# An antibody Fv against the Myb-like domain of human Myb/SANT-like DNA-binding domain-containing protein 1

Target sequence: RNWTDAEMRGLMLVWEEFFDELKQTKRNAKVYEKMASKLFEMTGERRLGEEIKIKITNMTFQYRKLKCMTDSESAPPDWPYYLAID

Starting Fv: VH: QVQLVQSGAEVKKPGSSVKVSCKASGGSFDKIKISWVRQAPGQGLEYLGYIVKVLRLTRYNQKFKGRVTITADKSTSTAYMELSSLRSEDTAVYYCARGNLFSEEDAGFRYWGQGTMVTVSS VL: DVVMTQSPLSLPVTLGQPASISCRSSQSAKFSEDDTILYWFQQRPGQSPRRLIYKASNRTSGVPDRFSGSGSGTDFTLKISRVEAEDVGVYYCMQDVQFPPTFGQGTKLEIK

Backbone model:
Amino acid sequence: RNWTDAEMRGLMLVWEEFFDELKQTKRNAKVYEKMASKLFEMTGERRLGEEIKIKITNMTFQYRKLKCMTDSESAPPDWPYYLAID
Amino acid sequence: QVQLVQSGAEVKKPGSSVKVSCKASGGSFDKIKISWVRQAPGQGLEYLGYIVKVLRLTRYNQKFKGRVTITADKSTSTAYMELSSLRSEDTAVYYCARGNLFSEEDAGFRYWGQGTMVTVSS
Amino acid sequence: DVVMTQSPLSLPVTLGQPASISCRSSQSAKFSEDDTILYWFQQRPGQSPRRLIYKASNRTSGVPDRFSGSGSGTDFTLKISRVEAEDVGVYYCMQDVQFPPTFGQGTKLEIK
């Protein structure tokens, strides 16, 4: 199902909070489970830890793609999450 | 230390509205969830709804849909619960409860206000 | 809504003796393998509720170690190893795995 605006705002906060733990943990399925629990507490929407991981992986891939384009072009991207991830 | 101080007791007539305040002190108003719970005299606890101000998100127990409104003012660190179309069965003590979203220990219903008695009588 | 059923509803206990309160949910309170969103609250006479236990078994800071929570799925227990006079009050379990959060009916603990 699609991510609502409230869910996306919650995801960005949760991602920021758990960012260092995600980097430090090689097998991070339990970190994503903790993130899913916090997102549920905030929004009331149930997401599997795997759904969180997939969403973040896709956004990270999109960010890296846009960053490569920005490095070779003068105009910044218009994707709304680019600056938050950067 | 986090403290939640609620507004004083109120006596209301049926059909009117009441707005109870809950002022947070001693902590950040950021990244918190504030819930409202009530308790009729001699009875158990009943959940009304919550606000997460930073997400601009509220949710209400469907039992009270259309009658309850929860808001928050970050500048005063105060949350509000308004209950409209009051009935005698709405006579209860109304509590606010708070948790920090990103703490294991300070999450979920960690801190409670002192309660606000609302009496609905003719 | 998830129905939370406590037993007993009235619990007279001799000082220094153990007490045990059961809570059963109509649906699982498990959010994930490691996360069960089940709380226990204590409400002393004339006071606000106080969180004793979160995530079924974690004691809130400042709660005496004579209080313990256990259980999983739909069956949960709050135990007090040695009841003291200050433990008089009403105890509530609550699930927050499915909105709205719901409470048990309460168990009134009294010293006999």
């Amino acid at each position: 199902r699609n991510w609502t605006d409230a869910e996306m705002r919650g995801l960005m906060l949760v991602w920021e909070e758990f960012f260092d733990e995600l980097k430090q943990t090689k097998r991070n399925a339990k970190v994503y489970e903790k993130m899913a629990s916090k997102l549920f507490e905030m929004t009331g929407e149930r997401r599997l830890g795997e759904e969180i991981k997939i969403k973040i992986t896709n956004m990270t891939f999109q960010y890296r793609k846009l960053k490569c384009m920005t490095d070779s072009e003068s105009a910044p991207p218009d994707w709304p999450y680019y600056l938050a991830i950067d | 230390q986090v403290q939640l101080v609620q507004s004083g007791a109120e006596v209301k007539k049926p059909g009117s509205s009441v707005k109870v305040s809950c002022k947070a002190s001693g902590g950040s108003f950021d990244k918190i969830k504030i819930s409202w719970v009530r308790q009729a005299p001699g009875q158990g606890l009943e959940y009304l709804g919550y606000i997460v101000k930073v997400l601009r998100l509220t949710r209400y127990n469907q039992k009270f849909k259309g009658r309850v409104t929860i808001t928050a003012d970050k500048s005063t660190s105060t949350a509000y619960m308004e209950l409209s179309s009051l009935r005698s069965e709405d006579t209860a003590v109304y509590y606010c409860a708070r948790g920090n979203l990103f703490s294991e220990e300070d999450a979920g219903f960690r801190y409670w206000g002192q309660g606000t008695m609302v009496t609905v009588s003719s | 809504d998830v129905v939370m059923t406590q037993s007993p509803l009235s619990l007279p206990v001799t000082l220094g003796q153990p007490a045990s309160i059961s809570c059963r949910s109509s649906q699982s309170a498990k959010f994930s393998e490691d996360d069960t969103i089940l709380y226990w609250f204590q409400q002393r006479p004339g006071q606000s509720p106080r969180r004793l236990i979160y995530k079924a078994s974690n004691r809130t800071s400042g709660v005496p170690d004579r209080f313990s929570g256990s259980g999983s799925g739909t069956d949960f227990t709050l135990k007090i190893s040695r009841v003291e006079a200050e433990d008089v009050g009403v105890y509530y379990c609550m699930q927050d795995v499915q909105f709205p959060p719901t409470f048990g009916q309460g168990t009134k603990l009294e010293i006999k």

The site is mostly helical. Target Leu13, Val14 and Met42 offer a nonpolar surface to the heavy chain, with Lys38 and Glu41 nearby. The light chain covers target Ser37, Phe40 and the loop residue Arg46.

Binder residues are labelled heavy or light, and numbering is sequential along each chain. All structures and binding outcomes here are computed predictions, with no measurements behind them. The parent sequence is the best design so far.

## CDR-H1 and CDR-H3 around target Glu41

Design 1 combines heavy K33R, heavy L101W and light I37M, which slightly compromise predicted affinity. Each replacement keeps its predecessor's contacts, with target Glu41, Lys38 and Met42, and Phe40, respectively. Two salt bridges form elsewhere, but heavy Tyr50 and Val52 let go of target Met42, and heavy Leu55 loses its backbone hydrogen bond to target Arg9. The parent sequence stays.

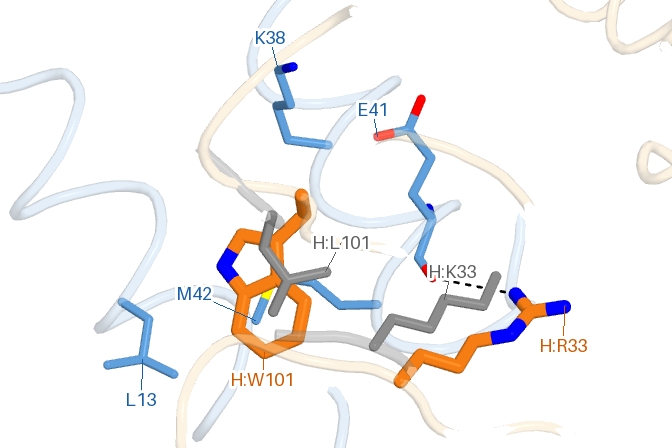
Heavy L101W and K33R beside target Leu13, Lys38, Glu41 and Met42, with old side chains gray, new ones orange and target residues blue. Each close-up shows one of several predicted models, with close polar atoms joined by dashes; the text follows the consensus of the predictions, so the two can differ.

In design 2, heavy A107K appears detrimental to modelled binding and is dropped. The alanine only grazes target Lys38 and Glu41. Lysine forms a salt bridge with the glutamate but also brings its positive charge near target Lys38, a repulsion that may outweigh the gain.

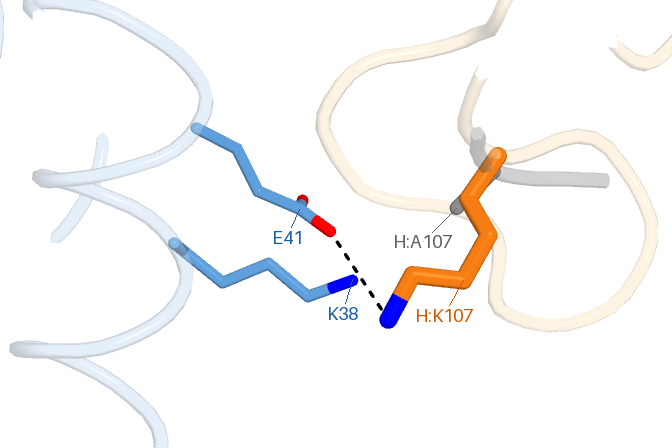
Heavy A107K with target Lys38 and Glu41.

## CDR-H2 and the light-chain loops

Design 3 introduces heavy V54Y, heavy R59Q and light F31Y; predicted binding is essentially unchanged, and none is kept. Heavy Tyr54 still rests against target Leu13 and adds a backbone hydrogen bond to target Arg9. Heavy Gln59 bonds to the target backbone at Thr43 instead of Gly44. Light Tyr31 stays against target Ser37, Phe40 and Arg46 but gives up the Ala36 contact and a backbone hydrogen bond. These exchanges may cancel out.

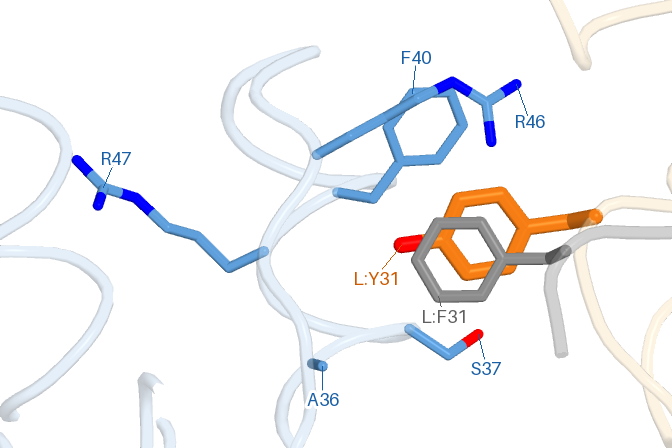
Light F31Y among target Ala36, Ser37, Phe40, Arg46 and Arg47.

Design 4 carries light D96N in CDR-L3, and its computed affinity roughly matches that of the parent sequence, which stays. Both side chains merely brush target Phe40, so the charge here seems to matter little.

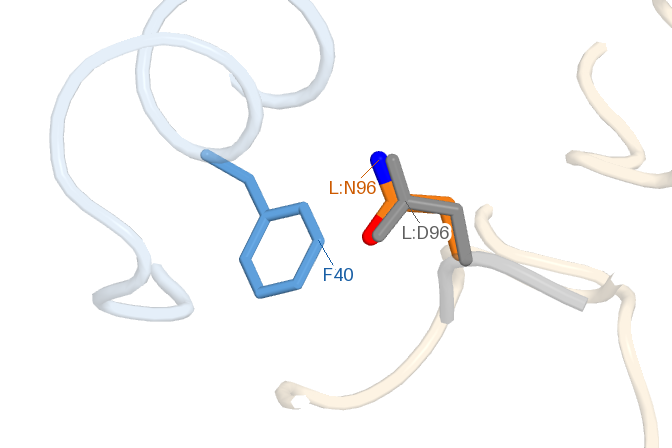
Light D96N near target Phe40.

## Heavy-chain hydrogen bonds to target Lys38 and Glu41

With heavy S103W, design 5 is predicted to stick to the target much as before and is not retained. Serine's backbone hydrogen bond to target Lys38 disappears, and tryptophan finds no lasting partner. Heavy Phe102 picks up a backbone bond to the same lysine, perhaps compensating.

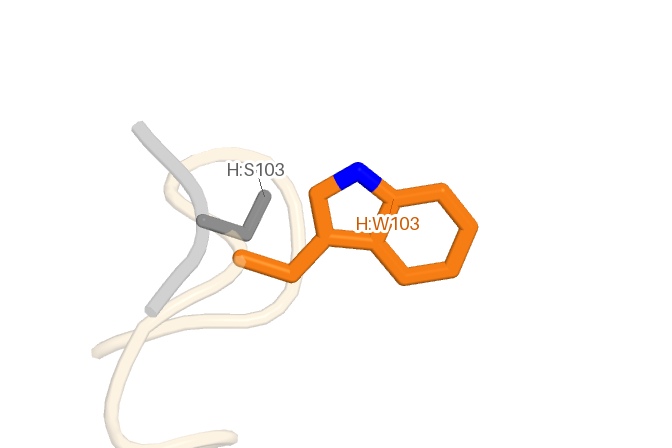
Heavy S103W, with no target residue close enough to draw.

Design 6, heavy K33H: predicted binding is far down against the parent sequence, so lysine stays. Lysine donates a hydrogen bond to the backbone of target Glu41, whereas histidine hardly reaches that residue. Arginine keeps the bond in design 1, suggesting that the position needs a long, positively charged donor.

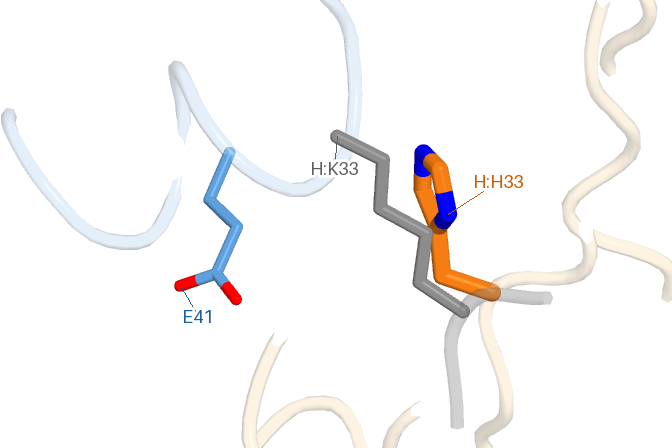
Heavy K33H beside target Glu41.

## Packing around target Met42 and Phe40

In design 7, the heavy V52I and light F31Y mutations boost predicted affinity, and both enter the parent sequence. Isoleucine meets target Met42 as valine does, with an extra carbon that may fill the space better. Tyrosine keeps a ring against target Ser37, Phe40 and Arg46. Several contacts are lost and none gained, so contacts alone do not explain the improvement, and neither mutation can take sole credit.

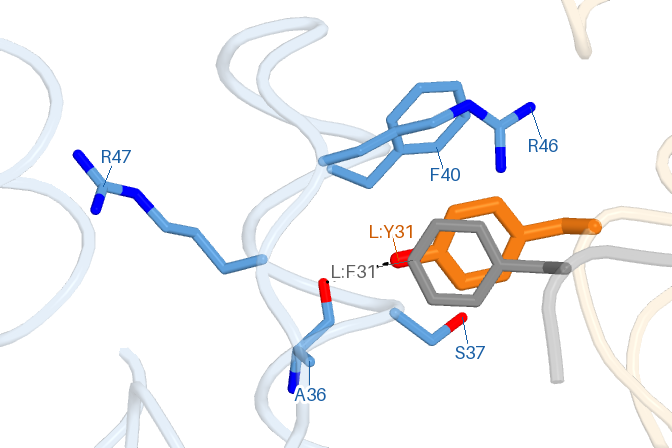
Light F31Y with target Ala36, Ser37, Phe40, Arg46 and Arg47.

In design 8, heavy F102L appears beneficial to modelled binding and is carried forward. Leucine lies against the same target residues as phenylalanine: Leu13, Val14, Glu17, Lys38 and Met42. Hydrogen bonds also appear between heavy Arg59 and the target Thr43 backbone, and between the heavy Ser103 backbone and target Lys38. The smaller aliphatic side chain may let CDR-H3 settle more comfortably against the helices.

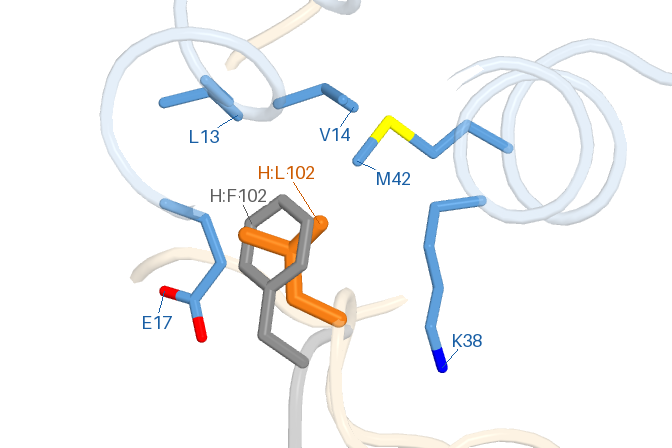
Heavy F102L among target Leu13, Val14, Glu17, Lys38 and Met42.

Design 9 pairs heavy Y50T with light V97F; relative to the parent sequence, predicted binding holds about level, and neither is kept. The short threonine loses tyrosine's hydrogen bond to the target Met42 backbone. Light Phe97 gains a backbone bond to target Arg46, which valine only skims, possibly offsetting the loss.

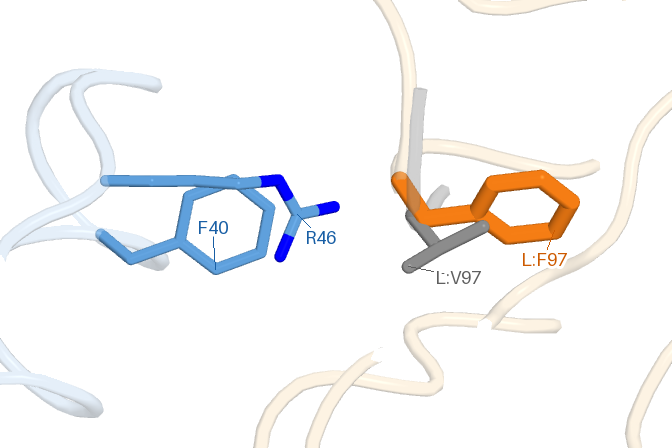
Light V97F beside target Phe40 and Arg46.

Design 10 carries heavy D30T, heavy L102F and light Y31F; computed affinity falls sharply, and the parent sequence stands. Heavy position 30 has no stable target contact either way, and heavy Phe102 touches the same residues as leucine. Light Phe31 lacks the hydroxyl through which tyrosine now bonds to the target Ala36 backbone, although it gains a backbone bond to target Arg46. Heavy Ser103 and Glu104 also release target Lys38.

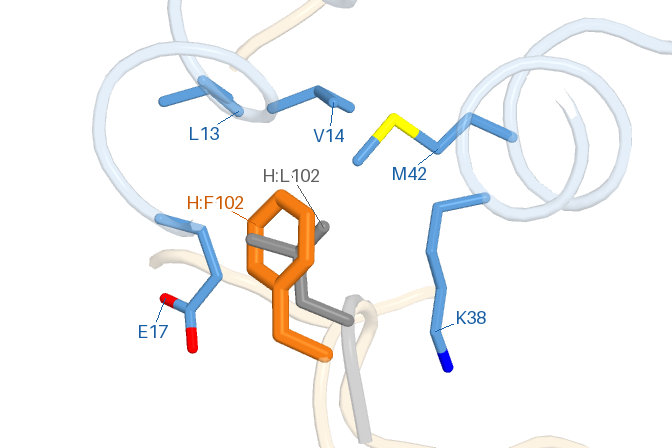
Heavy L102F with target Leu13, Val14, Glu17, Lys38 and Met42.

With just heavy L102F and light Y31F, design 11 is expected to stick far less tightly and is discarded. The large drop therefore does not require heavy D30T. Again, light position 31 loses its hydrogen bond to target Ala36, and heavy Ser103 its bond to target Lys38. New hydrogen bonds elsewhere apparently cannot make up for the paired reversions.

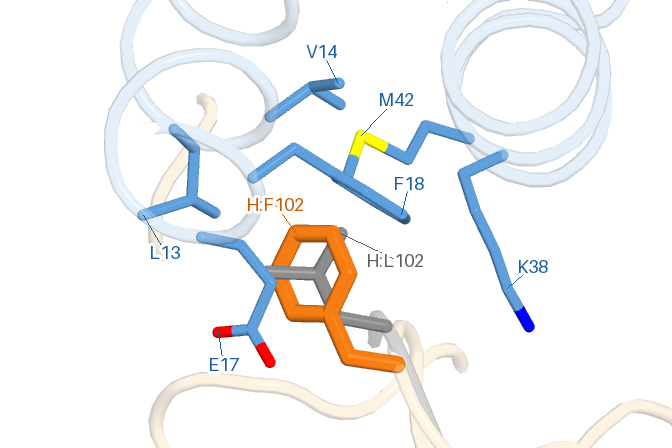
Heavy L102F with target Leu13, Val14, Glu17, Phe18, Lys38 and Met42.

Design 12, heavy K53R, L102F and D106N: predicted binding is about flat, so the parent sequence stays. Heavy positions 53 and 106 have no lasting target contact before or after, and heavy Phe102 keeps leucine's neighbours. A new salt bridge joins heavy Lys31 to target Glu16, but it also forms in design 10, so it is hardly a full explanation. The cost of phenylalanine seems to depend on the surrounding sequence.

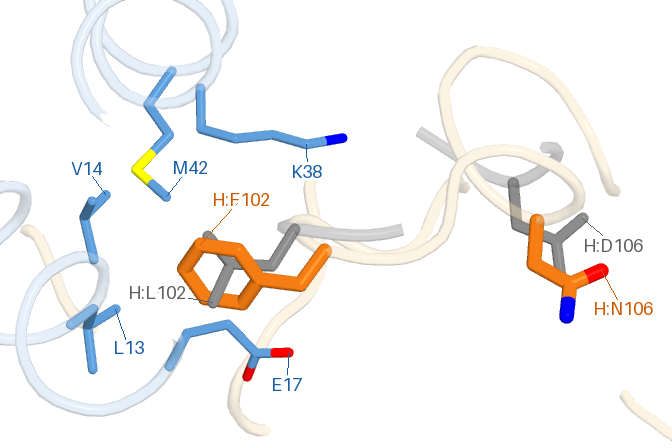
Heavy L102F and D106N with target Leu13, Val14, Glu17, Lys38 and Met42.

## Target Glu41 and Lys30

In design 13, the heavy V54A, heavy A107Y and light I37Y mutations slightly boost predicted affinity, and all join the parent sequence. Heavy position 54 remains marginal to the interface, while heavy Tyr107 leans on target Glu41, which alanine scarcely reaches. Light Tyr37 keeps isoleucine's contact with target Phe40 and adds both packing and a hydrogen bond at target Glu41. Enclosing this glutamate plausibly helps, though no mutation is tested alone.

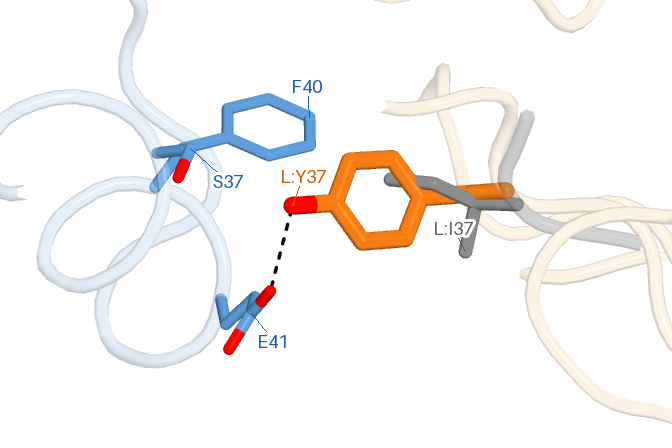
Light I37Y beside target Ser37, Phe40 and Glu41.

In design 14, light D34S appears inconsequential for modelled binding and is not adopted. Aspartate's salt bridge to target Lys30 vanishes, and serine makes no stable contact. The bridge may be worth little, as is common when water competes for a charge pair.

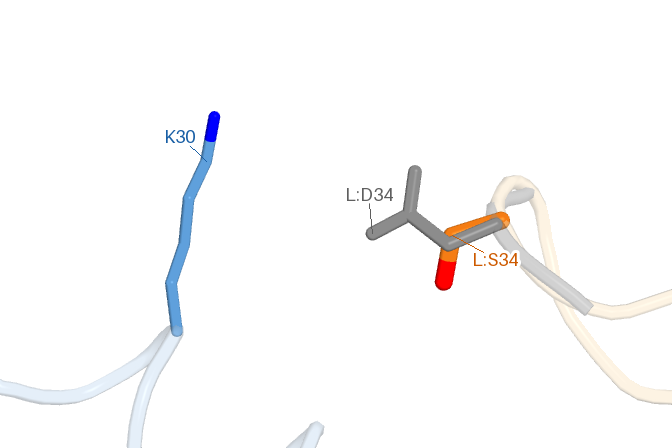
Light D34S near target Lys30.

## The whole interface

Design 13 is the best overall, with predicted binding far better than that of the starting Fv. It carries heavy V52I, V54A, F102L and A107Y, plus light F31Y and I37Y.

Final Fv: VH: QVQLVQSGAEVKKPGSSVKVSCKASGGSFDKIKISWVRQAPGQGLEYLGYIIKALRLTRYNQKFKGRVTITADKSTSTAYMELSSLRSEDTAVYYCARGNLLSEEDYGFRYWGQGTMVTVSS VL: DVVMTQSPLSLPVTLGQPASISCRSSQSAKYSEDDTYLYWFQQRPGQSPRRLIYKASNRTSGVPDRFSGSGSGTDFTLKISRVEAEDVGVYYCMQDVQFPPTFGQGTKLEIK

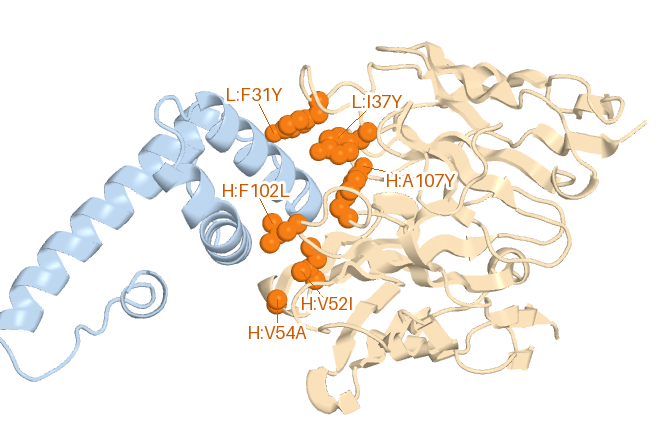
The final complex, with the target pale blue, the binder pale orange and side chains that differ from the start as orange spheres.

The predictions favor aliphatic side chains around target Met42: leucine at heavy 102, which also covers target Leu13 and Val14, and, less certainly, isoleucine at heavy 52. They favor lysine at heavy 33 to reach the target Glu41 backbone. Tyrosine seems to suit light 31 and 37, combining packing against target Phe40 with hydrogen bonding, and heavy 107, beside target Glu41, although this evidence comes from combined mutations.

The changes to avoid are histidine at heavy 33, lysine at heavy 107 next to target Lys38, and a joint return to phenylalanine at heavy 102 and light 31.